An arginine projects from one helix of this target, a MarR family transcriptional regulator from Actinomycetota, at the point where a strip of leucines gives way to charged side chains. The starting design, a 67-residue minibinder of three helices, was modelled along that strip. Every structure and binding verdict here came from computation, with no experimental measurement behind it.

Target sequence: MSLNTENATSEDGPAGPRRGAPSRALNHTERAVWLGFLSTHLKLLRTLDAELVAAERIPMSSFEVLLTLAESAGGRVRMKDIAASLLISRSGLTRIVDDLERQGLVVREKCPTDARGFDAVLTEAGKKAYRRARKVHLTNLRGEFLDKLSDEQLAGLADIWRTLGFDDRSDAC

Starting binder: MSEFAEALEVLRESSFELLDNDPFYGSRNVQLILVGFDFVFGQPDAAPYRAEYRRIKAEILEKIRSL

Structure prediction before any mutation:
């Protein structure tokens, strides 16, 4: 049975409730919202990464590793746990850590509790590099996104995230 | 320019730049975002743009495979 027959049935106008059963196409507003979300996110990812590289010569992938280490006790995390946390392959993480190690920002140390595992450990130079990159990244995030929005728009967006279950537990220190 | 055309421009420009400059970060994030774009460009009103989307997506995925 073709959709043309079902089109005739839908013009039969039998009832709004029955028409509500099939998934409908996105309307104008829904499309603007969802495409806008996807496009804005991608553009920000690209722009913020390029700006961080330009300012500190640290790509966002390296910054994510430094951040993970800086936020962990002793500046130390198992390599496998970093890879899992950042959703990257073990080989991808190895390349990133090799580069950070060449820069003196991270060292590998044998994991005492896993005979075949290594921890990545943040050096003092790594802590300084992370703090500089964090400052630059925050400045760029403001310039590219947050400062472009009014206070009302920011509050509205925060309310939207809360509605969607991304509760802003401002336990910020 | 329609929001579809704008989205295709962003997808092309931002994906390739990100993949060139930060391959692992780019590969992770672009693949996740493509799931969302797949859905949108599958909608009926995207039909005039769908062939271009598929071409851009194929180029992106080939770039990722070469990493």

The binder's first two helices covered target Leu35, Leu38, Leu42 and Leu45, with salt bridges to that arginine, Arg46, and to target Arg31 and Glu64. Each candidate was made from the incumbent, the best design up to that point, and compared with it. Residues below belong to the binder unless marked as the target's.

## Candidate 1: Ala7, Pro44 and Asp45

The first candidate had leucine in place of Ala7, valine in place of Pro44 and tryptophan in place of Asp45. Ala7 had touched target Leu35, Pro44 had met target Ala25, and Asp45 had paired with target Arg31. It ranked worse than the start, and no reliable complex emerged. Crowding at position 7 or removal of the acid may have contributed.

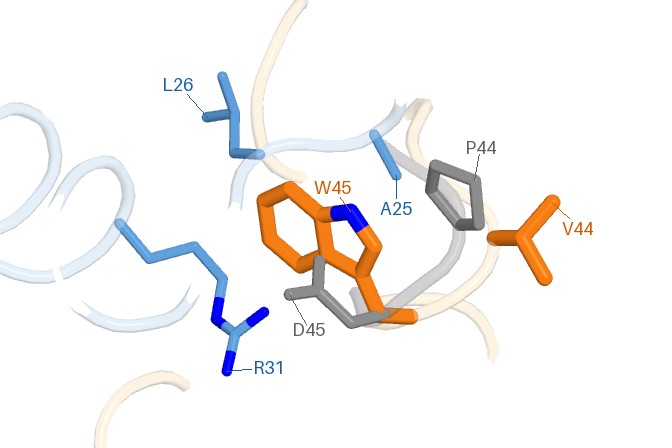
Tryptophan in place of Asp45 and valine in place of Pro44 near target Ala25, Leu26 and Arg31, with old side chains gray, new ones orange and target residues blue. Dashes in these pictures mark polar contacts in a single prediction; some don't hold up in repeat predictions, and the text doesn't count them.

## Candidate 2: Phe24, Ile33, Asp45 and Glu59

Next came aspartate in place of Phe24, serine in place of Ile33, tyrosine in place of Asp45 and alanine in place of Glu59. Phe24 had rested on target Gly92 and Arg95, Ile33 on target Leu42 and Asp45 on target Arg31, while Glu59 had no lasting contact. The combination was predicted to boost binding and became the incumbent.

Asp24 formed a salt bridge with target Arg95, Ser33 only grazed target Leu42, and Tyr45 lay against target Arg31 without the former charge pairing. Leu11 and Gln43 lost contacts with target Leu42 and Leu26, respectively. The new salt bridge plausibly outweighed these losses, though no substitution was tested alone.

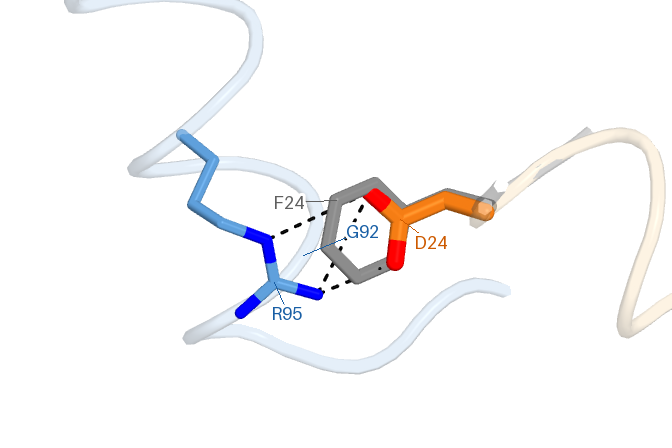
Aspartate in place of Phe24, beside target Gly92 and Arg95.

## Candidate 3: Gly36

Asparagine went in place of Gly36, which had just brushed target Trp34 and Leu38. This candidate came out behind in the prediction. Asn36 pressed against both residues, probably leaving a polar amide poorly satisfied in a tight, hydrophobic space.

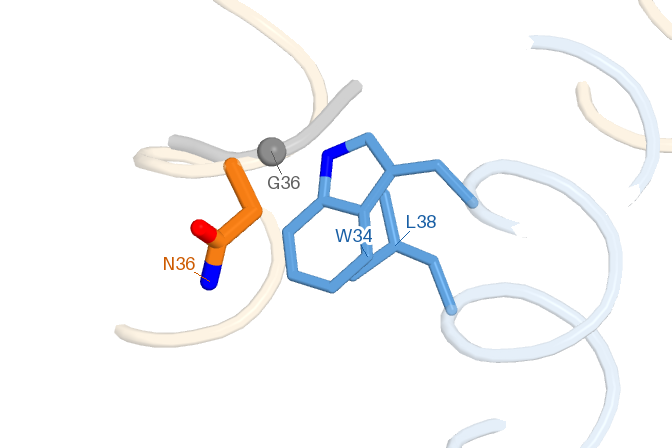
Asparagine in place of Gly36, with target Trp34 and Leu38.

## Candidate 4: Glu17

Aspartate in place of Glu17 shortened a side chain that had formed a salt bridge with target Arg46. Predicted binding was essentially unchanged, and the incumbent stayed. Asp17 kept the bridge, although Ser14 lost its hydrogen bond to the same arginine. The acid's length seemed to matter little.

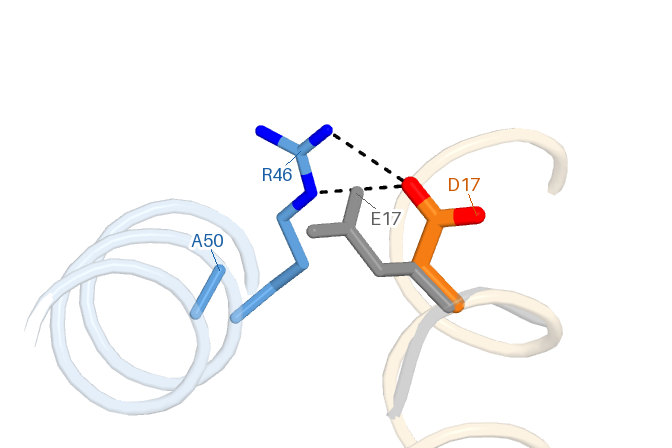
Aspartate in place of Glu17, near target Arg46 and Ala50.

## Candidate 5: Glu17, Leu18 and Asn21

This candidate carried methionine in place of Glu17, phenylalanine in place of Leu18 and serine in place of Asn21. Beside the Glu17 salt bridge, Leu18 had contacted target Leu45, Arg46 and Asp49, and Asn21 had skimmed target Asp49 and Pro59. It was expected to be a weaker binder.

Phe18 additionally reached target Leu42, and Ser21 hydrogen-bonded to target Asp49. Met17 still touched target Arg46, but its salt bridge and the Ser14 hydrogen bond were gone. The bulkier ring may have fitted poorly, though the contacts did not settle the cause.

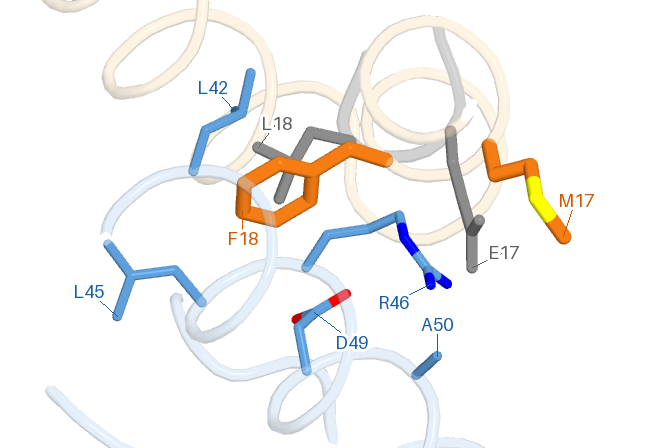
Phenylalanine in place of Leu18 and methionine in place of Glu17, among target Leu42, Leu45, Arg46, Asp49 and Ala50.

## Candidate 6: Arg28, Asp38, Gly42 and Arg50

The substitutions were lysine in place of Arg28, leucine in place of Asp38, and glutamate in place of both Gly42 and Arg50. Only Arg28 had steadily engaged the target, at its Glu64 and the backbone of its Leu86. The set was predicted to diminish binding. Lys28 kept the backbone hydrogen bond but lost the salt bridge, and small gains at Gly36 and Gln43 did not compensate. Lysine's shorter reach was one possible cause, and changes within the binder were another.

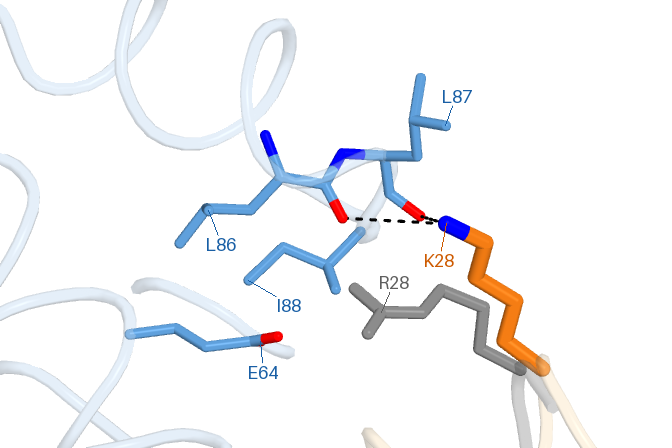
Lysine in place of Arg28, with target Glu64, Leu86, Leu87 and Ile88.

## Candidate 7: Glu13, Glu17, Asn29 and Ser33

Here lysine stood in place of Glu13, histidine in place of Asn29, and aspartate in place of both Glu17 and Ser33. Both glutamates had paired with target Arg46, Asn29 had touched target Leu45, and Ser33 had grazed target Leu42. The candidate ranked far worse and could not be placed reliably on the target. A positive charge near the arginine and an acid beside the leucine strip were plausible liabilities.

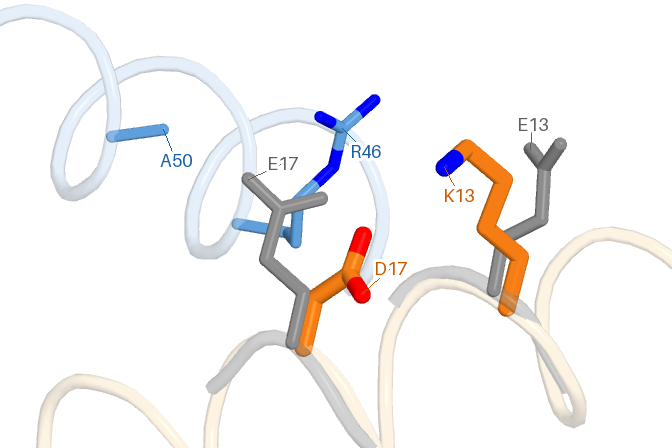
Aspartate in place of Glu17 and lysine in place of Glu13, near target Arg46 and Ala50.

## Candidate 8: Ser14, Tyr25, Gln43 and Tyr45

Glutamate went in place of both Ser14 and Tyr45, phenylalanine in place of Tyr25, and aspartate in place of Gln43. Ser14 had contacted target Leu42 and Arg46, and Tyr25 had met target Leu45, Met60 and Glu64. Gln43 had brushed target Thr5 and Ala25, while Tyr45 had leaned on target Arg31. Together these were predicted to weaken binding.

Glu14 gained a salt bridge to target Arg46 and Phe25 kept the ring's contacts, but Asp43 and Glu45 hardly reached the target. Val10 lost target Lys43 and Leu18 lost target Leu45, suggesting that a longer residue at 14 disturbed the first helix's fit.

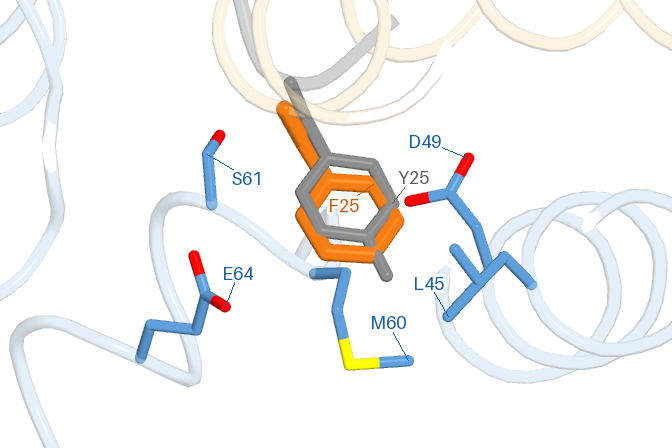
Phenylalanine in place of Tyr25, among target Leu45, Asp49, Met60, Ser61 and Glu64.

## Candidate 9: Gly42, Gln43 and Tyr45

This one combined tyrosine in place of Gly42, methionine in place of Gln43 and glutamate in place of Tyr45. Of the old residues, only Tyr45 had made substantial contact, with target Arg31. It came out far behind in the prediction, with no trustworthy bound arrangement. Glu45 had now appeared in two lower-ranked candidates, hinting that the ring was useful.

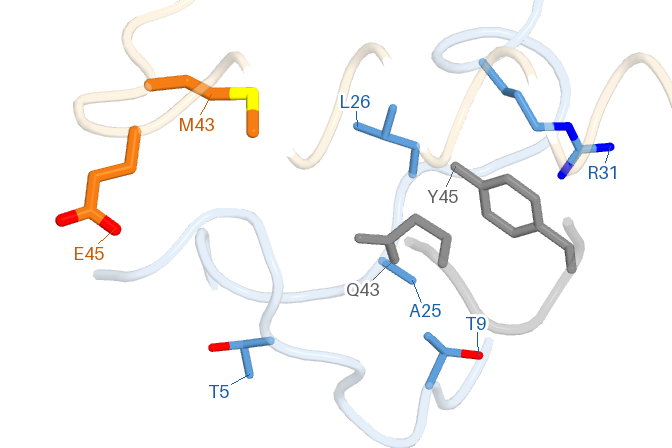
Glutamate in place of Tyr45 and methionine in place of Gln43, overlaid on the earlier design's pose, with target Thr5, Thr9, Ala25, Leu26 and Arg31.

## Candidate 10: Asp22, Arg28 and Pro44

Tyrosine was put in place of Asp22, methionine in place of Arg28 and glutamine in place of Pro44. Asp22 had hydrogen-bonded to target Met60 and Ser61, Arg28 had bridged to target Glu64, and Pro44 had skimmed target Asn7. A much weaker binder was expected, and its placement was uncertain. Removing two polar anchors at once may have been responsible.

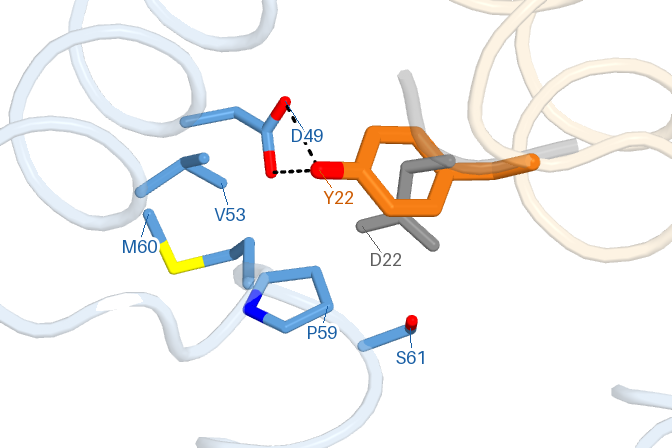
Tyrosine in place of Asp22, near target Asp49, Val53, Pro59, Met60 and Ser61.

## Candidate 11: Glu17

Glycine in place of Glu17 removed a side chain that had paired with target Arg46. The candidate ranked better and became the incumbent. Gly17 scarcely touched the arginine, and Ser14 lost its hydrogen bond to it. The contacts did not explain the gain, although extra room or backbone freedom might have helped the helix settle.

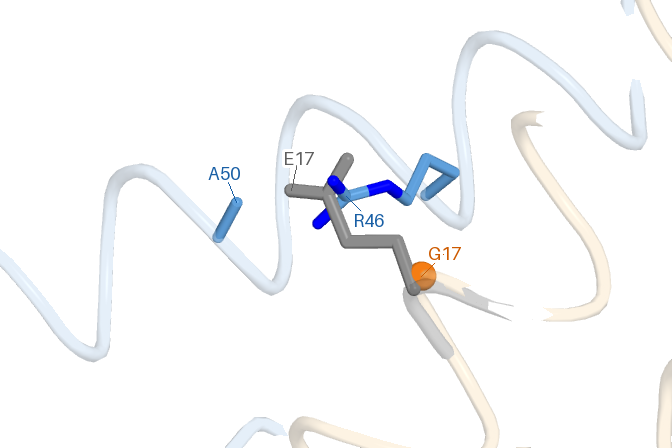
Glycine in place of Glu17, near target Arg46 and Ala50.

## Candidate 12: Ser14

Alanine in place of Ser14 took the hydroxyl from a residue nestled against target Leu42 and Arg46. This was predicted to weaken binding greatly. Ala14 held no consistent contact, and Asp22 no longer rested on target Asp49. Serine's small polar tip may have helped seat the helix, even without a modelled hydrogen bond to the target.

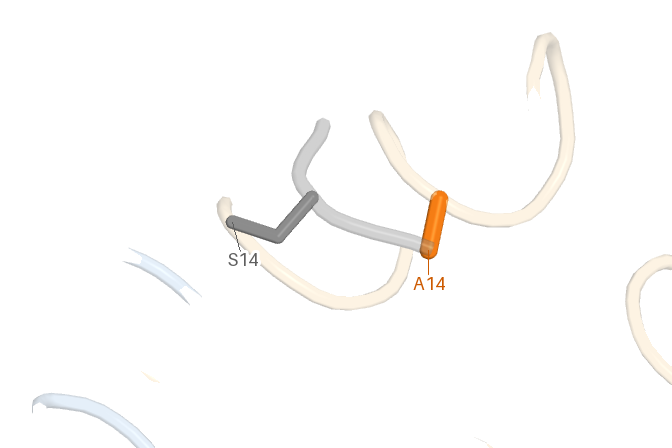
Alanine in place of Ser14, with the old binder overlaid on the new pose and no target residue near enough to draw.

## Candidate 13: Ala7

Threonine was tried in place of Ala7, whose methyl group had sat on target Leu35. It ranked worse. Thr7 traded that contact for a hydrogen bond to target Ser39. Taken with the earlier leucine, this suggested a preference for a small nonpolar residue.

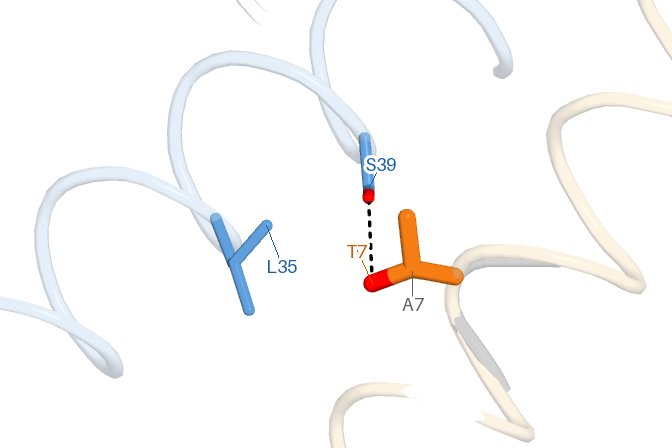
Threonine in place of Ala7, with target Leu35 and Ser39.

## Candidate 14: Glu13

Tyrosine went in place of Glu13, the remaining salt-bridge partner of target Arg46. The substitution was predicted to diminish binding. Tyr13 made only glancing contact with the arginine, and a new contact between Val10 and target Leu42 apparently did not repay the loss.

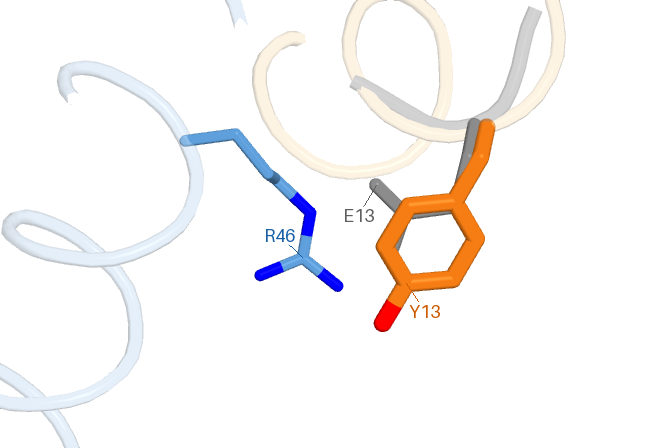
Tyrosine in place of Glu13, beside target Arg46.

## Candidate 15: Gly17

Alanine in place of Gly17 added a methyl group where the binder had only brushed target Arg46. The candidate came out behind in the prediction. Ala17 restored contact with the arginine, so the result again pointed, tentatively, to a benefit from glycine's small size or flexibility.

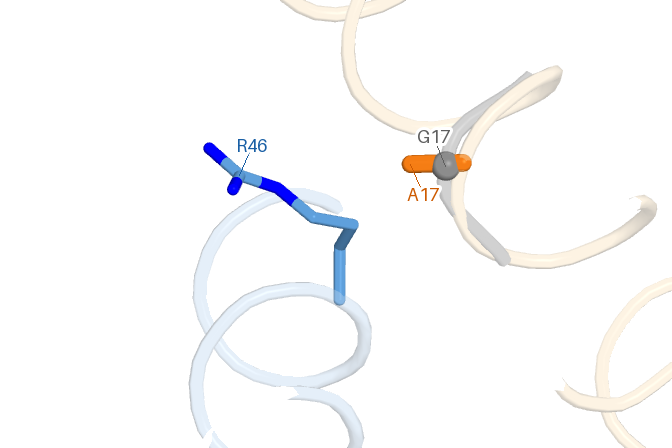
Alanine in place of Gly17, beside target Arg46.

## Candidate 16: Asp22, Asn29 and Arg54

This candidate had asparagine in place of Asp22, lysine in place of Asn29 and glutamate in place of Arg54. Asp22 had made its hydrogen bonds close to the like-charged target Asp49, Asn29 had touched target Leu45, and Arg54 had no regular partner on the target. It came out far ahead in the prediction and became the incumbent.

Asn22 hydrogen-bonded to target Asp49 and Ser61, Lys29 lay on target Leu45, and Glu54 stayed out of the interface. Asn21 closed on target Asp49, Tyr25 gained a hydrogen bond to target Glu64, and Arg28 switched from the backbone of target Leu86 to that of Leu87. Glu13 and Arg28 lost their salt bridges. Turning charge repulsion into a hydrogen bond was the likeliest benefit, but the three substitutions were not separated.

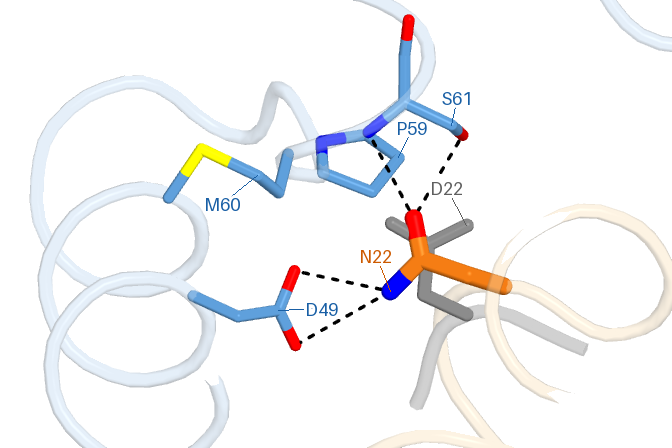
Asparagine in place of Asp22, with target Asp49, Pro59, Met60 and Ser61.

## Candidate 17: Leu18, Tyr25, Lys29 and Pro48

Glutamine went in place of Leu18, isoleucine in place of Tyr25, leucine in place of Lys29 and serine in place of Pro48. Leu18 and Lys29 had shared target Leu45, Tyr25 had spanned target Met60, Ser61, Glu64 and Ile88, and Pro48 had no persistent contact. The candidate ranked far worse and gave no dependable complex. Losing the ring while making position 18 polar probably undermined the central packing.

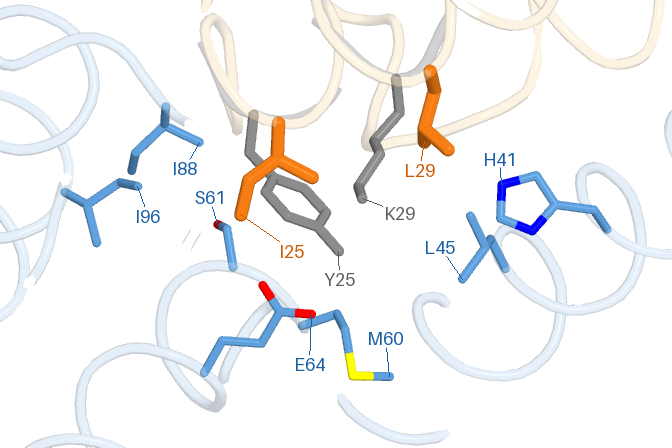
Isoleucine in place of Tyr25 and leucine in place of Lys29, among target His41, Leu45, Met60, Ser61, Glu64, Ile88 and Ile96.

## The resulting design

Candidate 16 was the best overall, ranking far better than the start with a confidently predicted interface. It carried Asp24, Ser33, Tyr45 and Ala59 from candidate 2, Gly17 from candidate 11, and its own Asn22, Lys29 and Glu54.

Final binder: MSEFAEALEVLRESSFGLLDNNPDYGSRKVQLSLVGFDFVFGQPYAAPYRAEYERIKAAILEKIRSL

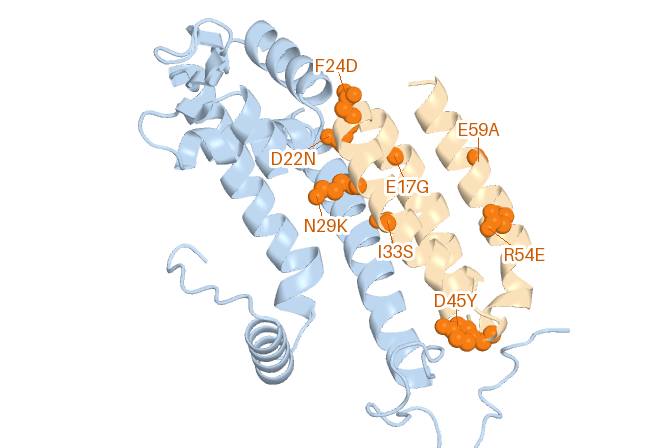
The whole final complex, with the target pale blue, the binder pale orange and side chains that differ from the start as orange spheres.

## What the target wanted

The predictions favored nonpolar cover for the target's leucine strip, supplied by Phe4, Ala7, Leu18, Phe37 and Val40. The clearest evidence, from single substitutions, favored small residues along it: alanine at 7, serine at 14, and glycine at 17 and 36. Glutamate was also preferred to tyrosine at 13, although the final model had no salt bridge to target Arg46.

With less certainty, because the substitutions came in groups, the predictions favored a neutral amide at 22 between target Asp49 and Ser61, an acid at 24 facing target Arg95, and tyrosine at 25 beside target Glu64. Arginine at 28 reached the target's loop backbone, lysine at 29 covered target Leu45, and Glu3 and Tyr45 held target Arg31.

The predictions disfavored added bulk at the small positions, an acid next to target Asp49 or Leu42, and combinations that removed Tyr25 or Arg28. Extra contacts alone were a poor guide to stronger predicted binding.